# Designing a nanobody against a DUF1934 family protein

The target is a DUF1934 family protein from Pseudostreptobacillus hongkongensis.

Target sequence: MEIEFLNLLDNERSVHNIECLMKENKYKFSIEKDEYEISIFDNELHISRMGEISYINKHKKGKITKSNMSLKDMSFDVYIVTTKLDIDDKNINLMYNMYTDRNAINLISSFDIKIKF

Starting nanobody, numbered sequentially along the chain: EVQLVESGGGLVQPGGSLRLSCAASGRTSLILIWGWFRQAPGQEREFVALILVYFGRTDYSDSAKGRFTISRDNAKNTVYLQMNSLKPEDTGVYFCAAYRFSKENKLYWGQGTQVTVSS

Predicted structure:
Amino acid sequence: MEIEFLNLLDNERSVHNIECLMKENKYKFSIEKDEYEISIFDNELHISRMGEISYINKHKKGKITKSNMSLKDMSFDVYIVTTKLDIDDKNINLMYNMYTDRNAINLISSFDIKIKF
Amino acid sequence: EVQLVESGGGLVQPGGSLRLSCAASGRTSLILIWGWFRQAPGQEREFVALILVYFGRTDYSDSAKGRFTISRDNAKNTVYLQMNSLKPEDTGVYFCAAYRFSKENKLYWGQGTQVTVSS
Repeated sequence: MEIEFLNLLDNERSVHNIECLMKENKYKFSIEKDEYEISIFDNELHISRMGEISYINKHKKGKITKSNMSLKDMSFDVYIVTTKLDIDDKNINLMYNMYTDRNAINLISSFDIKIKF
Repeated sequence: EVQLVESGGGLVQPGGSLRLSCAASGRTSLILIWGWFRQAPGQEREFVALILVYFGRTDYSDSAKGRFTISRDNAKNTVYLQMNSLKPEDTGVYFCAAYRFSKENKLYWGQGTQVTVSS
């Protein structure tokens, strides 16, 4: 599996070629000390991360979704607007914006994630 | 990369004060969270104080509320922890942390600075 992360605000990019475990609609993998799980549905994508910062991002095109982010003894909510979600047998193309508020006014950052199986 | 360097630790008597500094260098844009954590020997690292940059919010642990103040100097890429009314239970290594909304949303840690509160 190849996964590319791109931050659209500062153009910072990374590419990872990693082994993943596939079971049903789920792909599990590690980047450094962080454990990831991607769950694929017909029109949704869930990305979970377990590490020093933990979260579950739920991506559905045209919807605002809430993600609770945990850092040890505290948590906070961010709001995700998915602007692109294309899934086929070999590729996932995901673009989303992250906001402080449910009305999507205060932008935190913007991401482009590409996964090739 | 972000590099974090803490300073200002030391030995102080109960009831005393210390001011910790954390200077950030490297790719410091898009830092969402600045924070202070501490660790006593044989214990897990515990939360002390945080700044949520984009939310305009600060949070404190119960043990820090009313005694500690976190602040930030944007021009210097530096965060501070003002610690007042120090108690022996505040003893530990204090770590600066930064969560950057980078390519994979990474949490960065400093090397730590020792704070010892002893009579």

However plausible they seem, all structures and binding effects here are predictions, not measurements.

## CDR3 and the neighboring CDR2 surface

What does S102G do in the binder's CDR3? It is predicted to improve binding. Serine only grazes the target's N7, E12 and F111, whereas glycine makes a backbone hydrogen bond to N7. Binder F101 and E104 gain hydrogen bonds to target S109 and H16, though K103 loses its salt bridge to E12. Glycine's flexibility may help the loop settle, and this candidate becomes the running best.

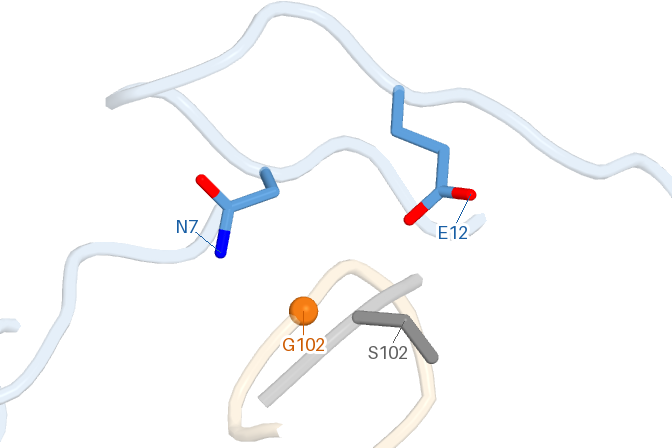
S102G beside target N7 and E12, with the old side chain in gray, the new in orange and target residues in blue. Dashes in these pictures mark polar contacts in a single prediction; a bond that most other predictions lack is treated as absent in the text.

How does R100T, also in CDR3, compare? It ranks worse. Arginine forms salt bridges with the target's D10 and E12, and with threonine the complex cannot be modeled reliably. A short, neutral side chain presumably cannot stand in beside these acids.

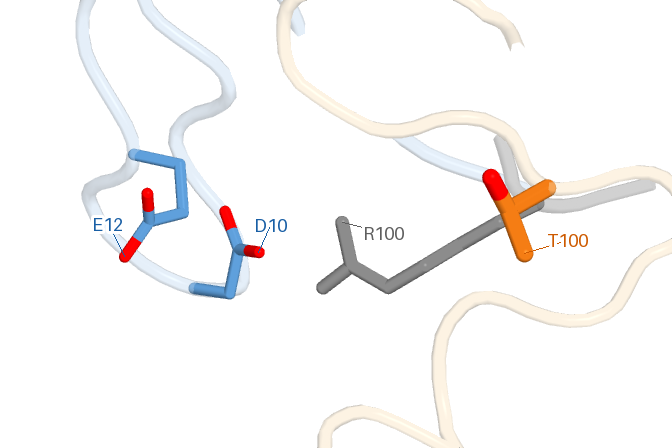
R100T with target D10 and E12.

What about L50V+L107T, in CDR2 and CDR3? The calculation disfavors the pair. V50 still rests against target M74, and T107 hydrogen-bonds to target E52, where leucine packed. However, binder F101 and G102 lose backbone bonds to S109 and N7, and E104 comes close to the target's like-charged E32. Neither substitution can be blamed alone.

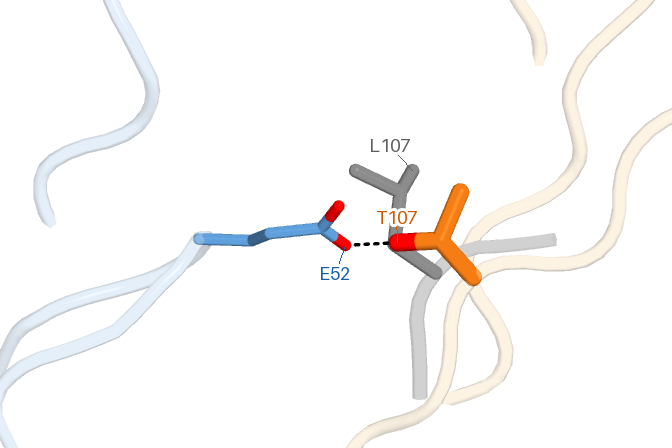
L107T with target E52.

How do the same positions respond to L50W+L107F? The ranking hardly moves. W50 keeps the contact with target M74, F107 shifts from target E52 to L71, and binder E104 loses a backbone bond to R49. There seems to be room for the rings but no net benefit, so both leucines stay.

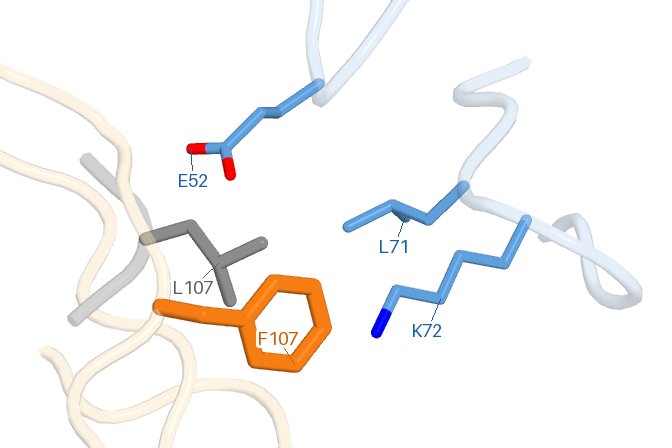
L107F with target E52, L71 and K72.

What happens with L52E in CDR2? It is predicted to impair binding severely. Leucine lies against the target's F76, and glutamate leaves no dependable binding geometry. Burying a charge beside a nonpolar ring is probably costly.

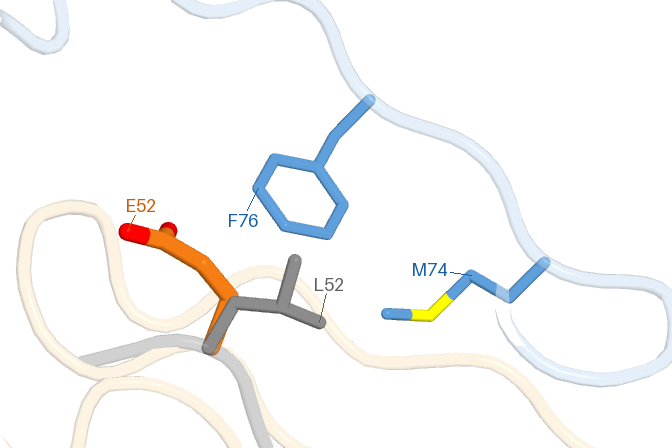
L52E with target M74 and F76.

Back in CDR3, how does R100L fare? It ranks far worse, and the binder's placement becomes uncertain. Leucine offers more bulk than threonine, but neither can form arginine's salt bridges to target D10 and E12. Together, these candidates suggest that the positive charge matters.

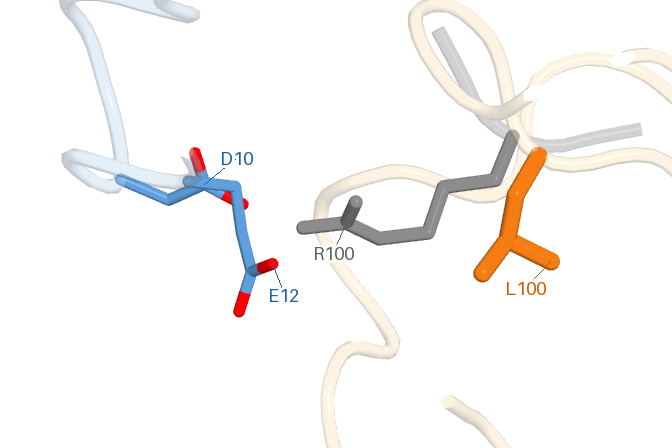
R100L with target D10 and E12.

What comes of L52K+K103R? The combination is computed to be highly unfavorable and yields no trustworthy complex. Binder L52 had packed against target F76, and K103 along E12, R13 and S14. Given the result with glutamate, a charge at 52 is a likely culprit, but the effect of R103 cannot be separated out.

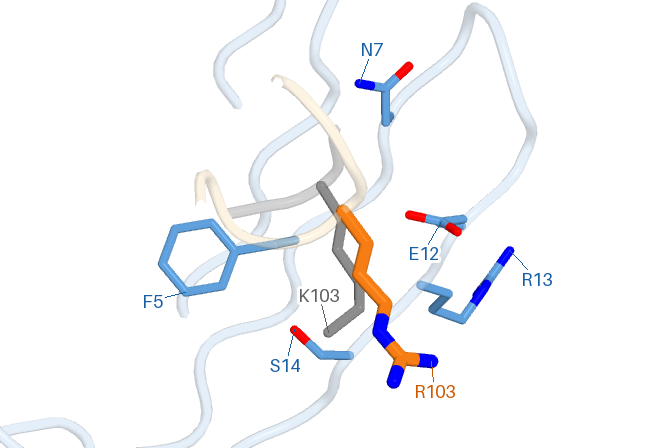
K103R with target F5, N7, E12, R13 and S14.

## CDR1 and CDR2 around target E12 and F76

What is the effect of L52W? It is strongly disfavored by the calculation. Aromatic rings often pair well, yet replacing the leucine against target F76 with tryptophan gives no convincing bound arrangement. Position 52 may be limited by space as well as polarity.

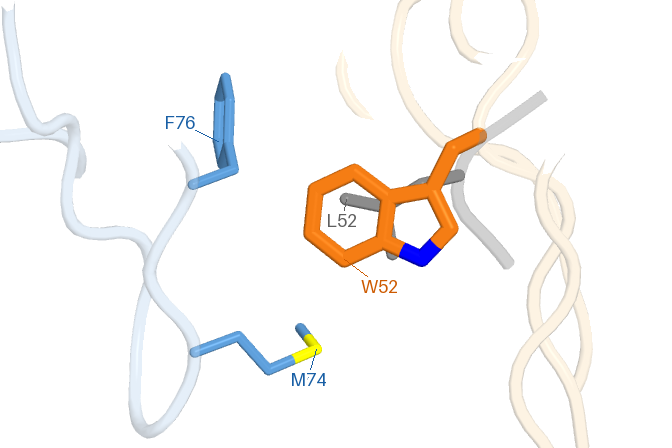
L52W with target M74 and F76.

How does R27Y play out in CDR1? It is predicted to diminish binding. In the running best, arginine forms a salt bridge with target D10 and packs against E12, while tyrosine merely brushes E12. Binder F101 and G102 also lose backbone bonds, so the cost may partly reflect a disturbed CDR3.

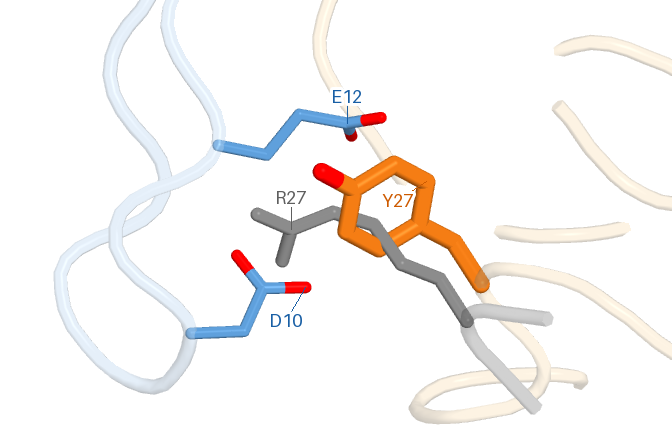
R27Y with target D10 and E12.

And L52Y? This candidate ranks far worse, again without a reliable model of the complex. Charged and aromatic replacements alike have now fared badly, suggesting that leucine's moderate size and nonpolar surface suit the space beside target F76.

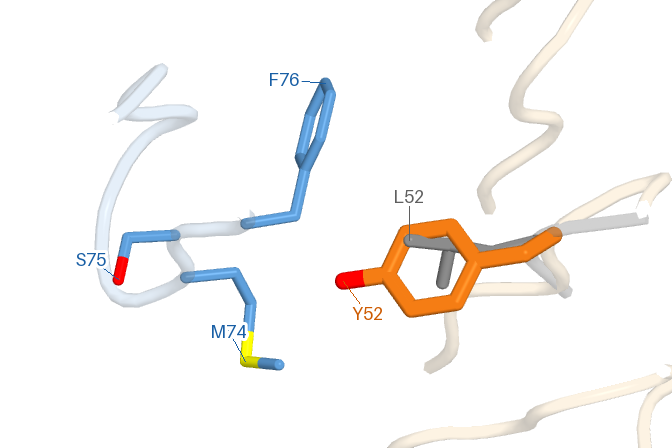
L52Y with target M74, S75 and F76.

## CDR3 along the target's strands

Where does G102L leave the design? It is computed to be unfavorable. Leucine packs against target F111 but gives up glycine's backbone bond to N7, and binder F101 loses its bonds to N7 and S109. With glycine ahead of both serine and leucine, close backbone approach appears more valuable here than side-chain packing.

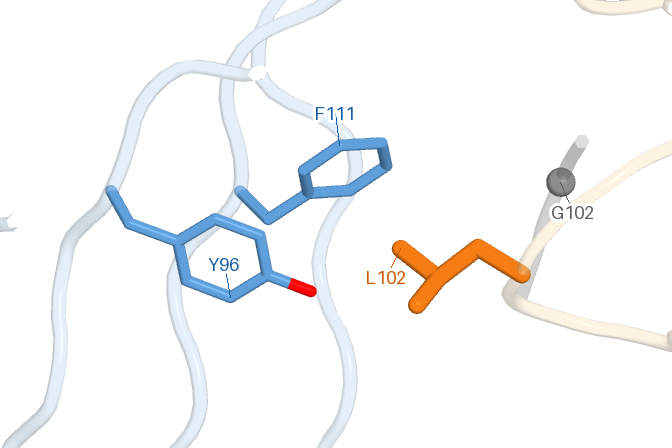
G102L with target Y96 and F111, the old binder laid onto the new pose.

What does N105K bring? The calculation predicts a large loss of binding and cannot place the binder with confidence. Asparagine packs against target F111 and makes a backbone hydrogen bond to R49. Lysine may be too long for this spot, or its charge may be repelled by R49.

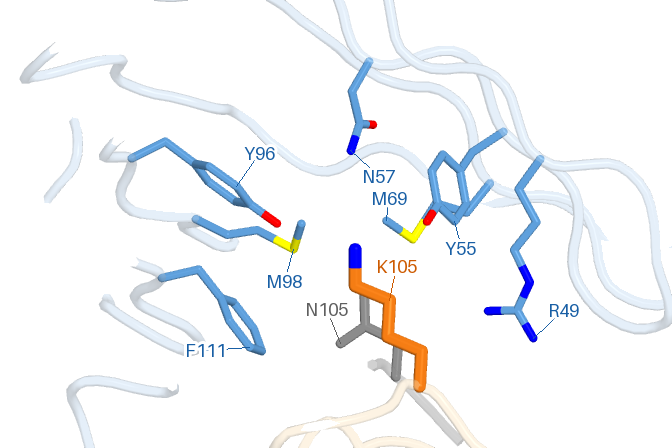
N105K with target R49, Y55, M69 and F111.

## The nonpolar contacts of CDR1 and CDR2

How does L30G in CDR1 turn out? It ranks worse. Leucine leans on target D10, while glycine keeps no lasting contact. Binder F101 and G102 also lose backbone bonds to S109 and N7, so L30 may help hold CDR3 in position.

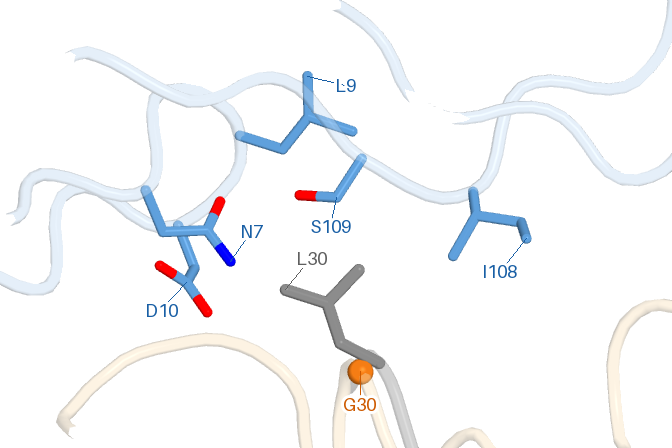
L30G with target N7, L9 and D10.

What follows from F55V in CDR2? Predicted binding is sharply diminished. Phenylalanine spans the target's F76 and T100, and with valine no credible complex emerges. Valine is also hydrophobic, so the missing ingredient is probably the ring's reach and broad face.

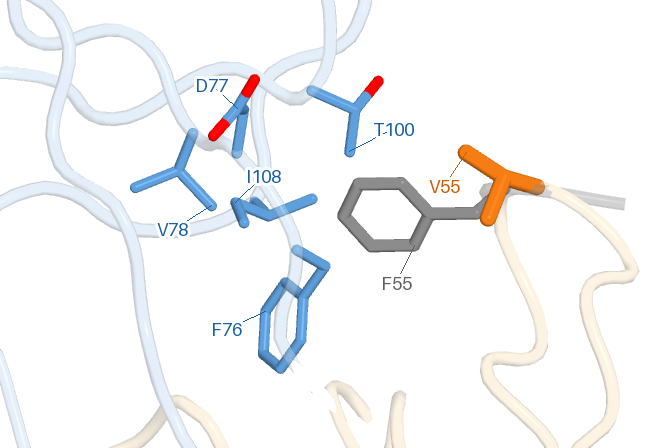
F55V with target F76, T100 and I108.

## CDR3 near target F5 and E32

What does K103A do? It is predicted to boost binding greatly. Lysine lies along target E12, R13 and S14, whereas alanine packs against F5, E12 and R13 and adds a backbone hydrogen bond to E12. Binder E104 also gains packing against H16. The smaller side chain plausibly lets the loop sit closer, and this candidate becomes the running best.

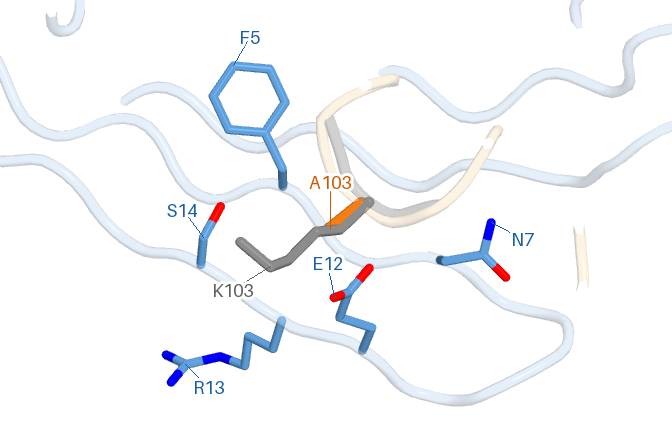
K103A with target F5, E12, R13 and S14.

How does A103H compare? It ranks far worse. Histidine keeps contact with target F5, packs against I113 and forms hydrogen bonds with Y36 and Y55, but alanine's contacts with E12 and R13 disappear. So do the backbone bonds from binder F101 to N7 and S109. The ring seems to displace the loop, showing that new contacts need not mean a better fit.

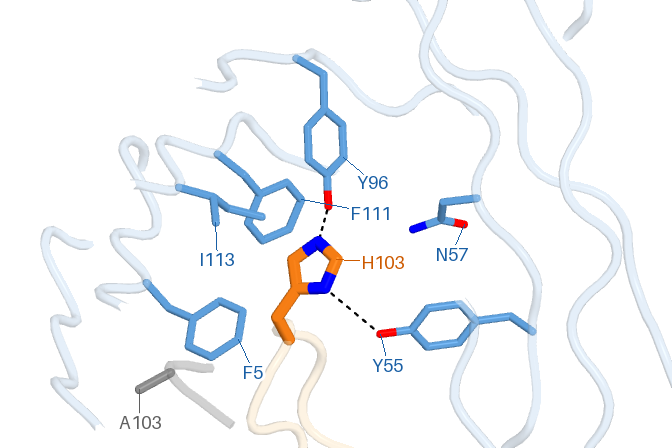
A103H with target F5, Y55 and I113, the old binder laid onto the new pose.

What about K106S? The calculation disfavors it. In the running best, lysine only skims target I53, and serine makes no persistent contact. That small difference does not explain the outcome, although K106 does form a salt bridge with target E32 in the starting design.

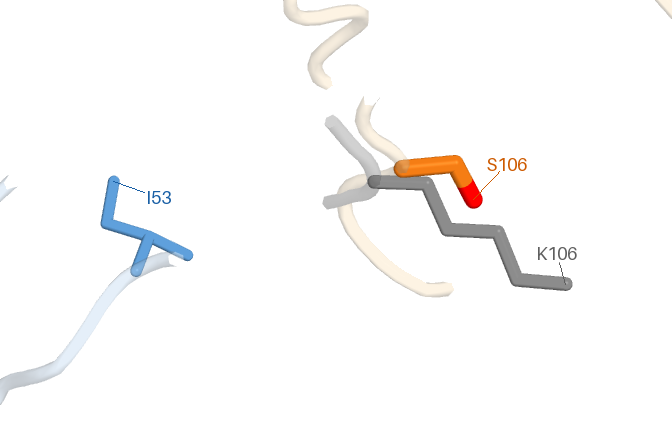
K106S with target I53.

How does F101L+E104R fare? The pair is computed to be favorable and becomes the running best. L101 keeps the backbone bond to target N7 but loses phenylalanine's contacts with S109 and M98. Glutamate at 104 had hydrogen-bonded to target S14 and H16. Arginine instead forms salt bridges with E32 and D34, hydrogen-bonds to Y36, and packs against I31 as well as F5.

Elsewhere, binder R27 gains a salt bridge to E12 and framework F37 meets L71 and K72, while A103 loses its backbone bond. The new charge pairing may outweigh repulsion from the target's nearby R49, but neither substitution is tested alone.

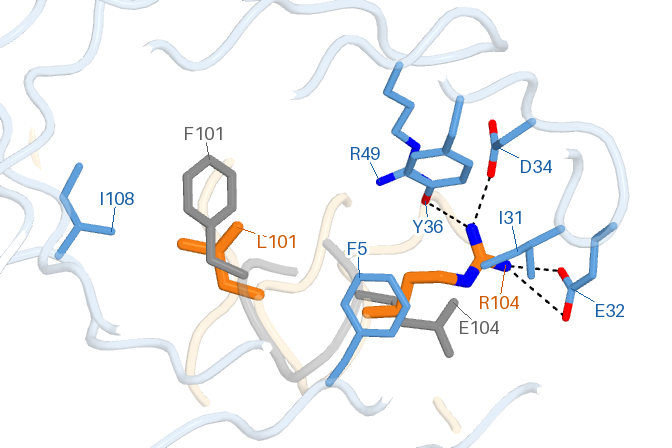
F101L+E104R with target F5, I31, E32, D34, Y36 and R49.

## CDR1 and CDR2 at target E12 and M74

What is the result of R27G+L50T? Predicted binding is essentially unchanged, and the pair is not kept. Glycine gives up arginine's packing and salt bridge with target E12, while T50 still touches M74. Binder A103 regains its backbone bond to E12 and Y99 meets F76, which may compensate. R27 therefore looks dispensable in this combination, despite the earlier cost of tyrosine.

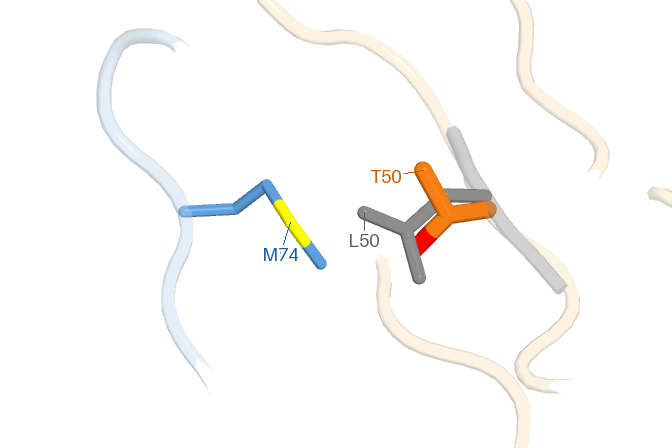
L50T with target M74.

## What this target wants from a binder

The best design carries F101L+S102G+K103A+E104R, all in CDR3. It ranks far better than the start, and its interface is predicted with confidence.

Final sequence: EVQLVESGGGLVQPGGSLRLSCAASGRTSLILIWGWFRQAPGQEREFVALILVYFGRTDYSDSAKGRFTISRDNAKNTVYLQMNSLKPEDTGVYFCAAYRLGARNKLYWGQGTQVTVSS

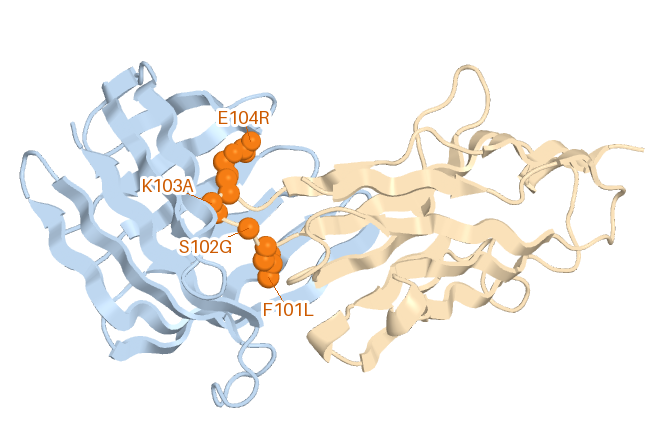
The whole final complex, with the target pale blue, the binder pale orange and side chains that differ from the start as orange spheres.

The predictions favor a CDR3 whose backbone runs close to target N7, with glycine at binder position 102 and alanine at 103. Positive charge is favored where it meets target acids: R100 at D10 and E12 and, with support only alongside L101, R104 at E32 and D34. N105, which bonds to target R49, and K106, near E32, both rank above the replacements tried.

Around target F76, the calculations favor nonpolar side chains of the right size, with leucine at binder 52 and a phenylalanine ring at 55. Binder L30 is also worth keeping against target L9 and D10. Positions 50 and 107 appear more forgiving, though they change only in pairs, and the value of R27 seems to depend on context.

The predictions argue against charged or aromatic residues at binder 52, a neutral residue at 100, bulk at 102 or 103, lysine at 105, and trimming the side chains at 30, 55 or 106.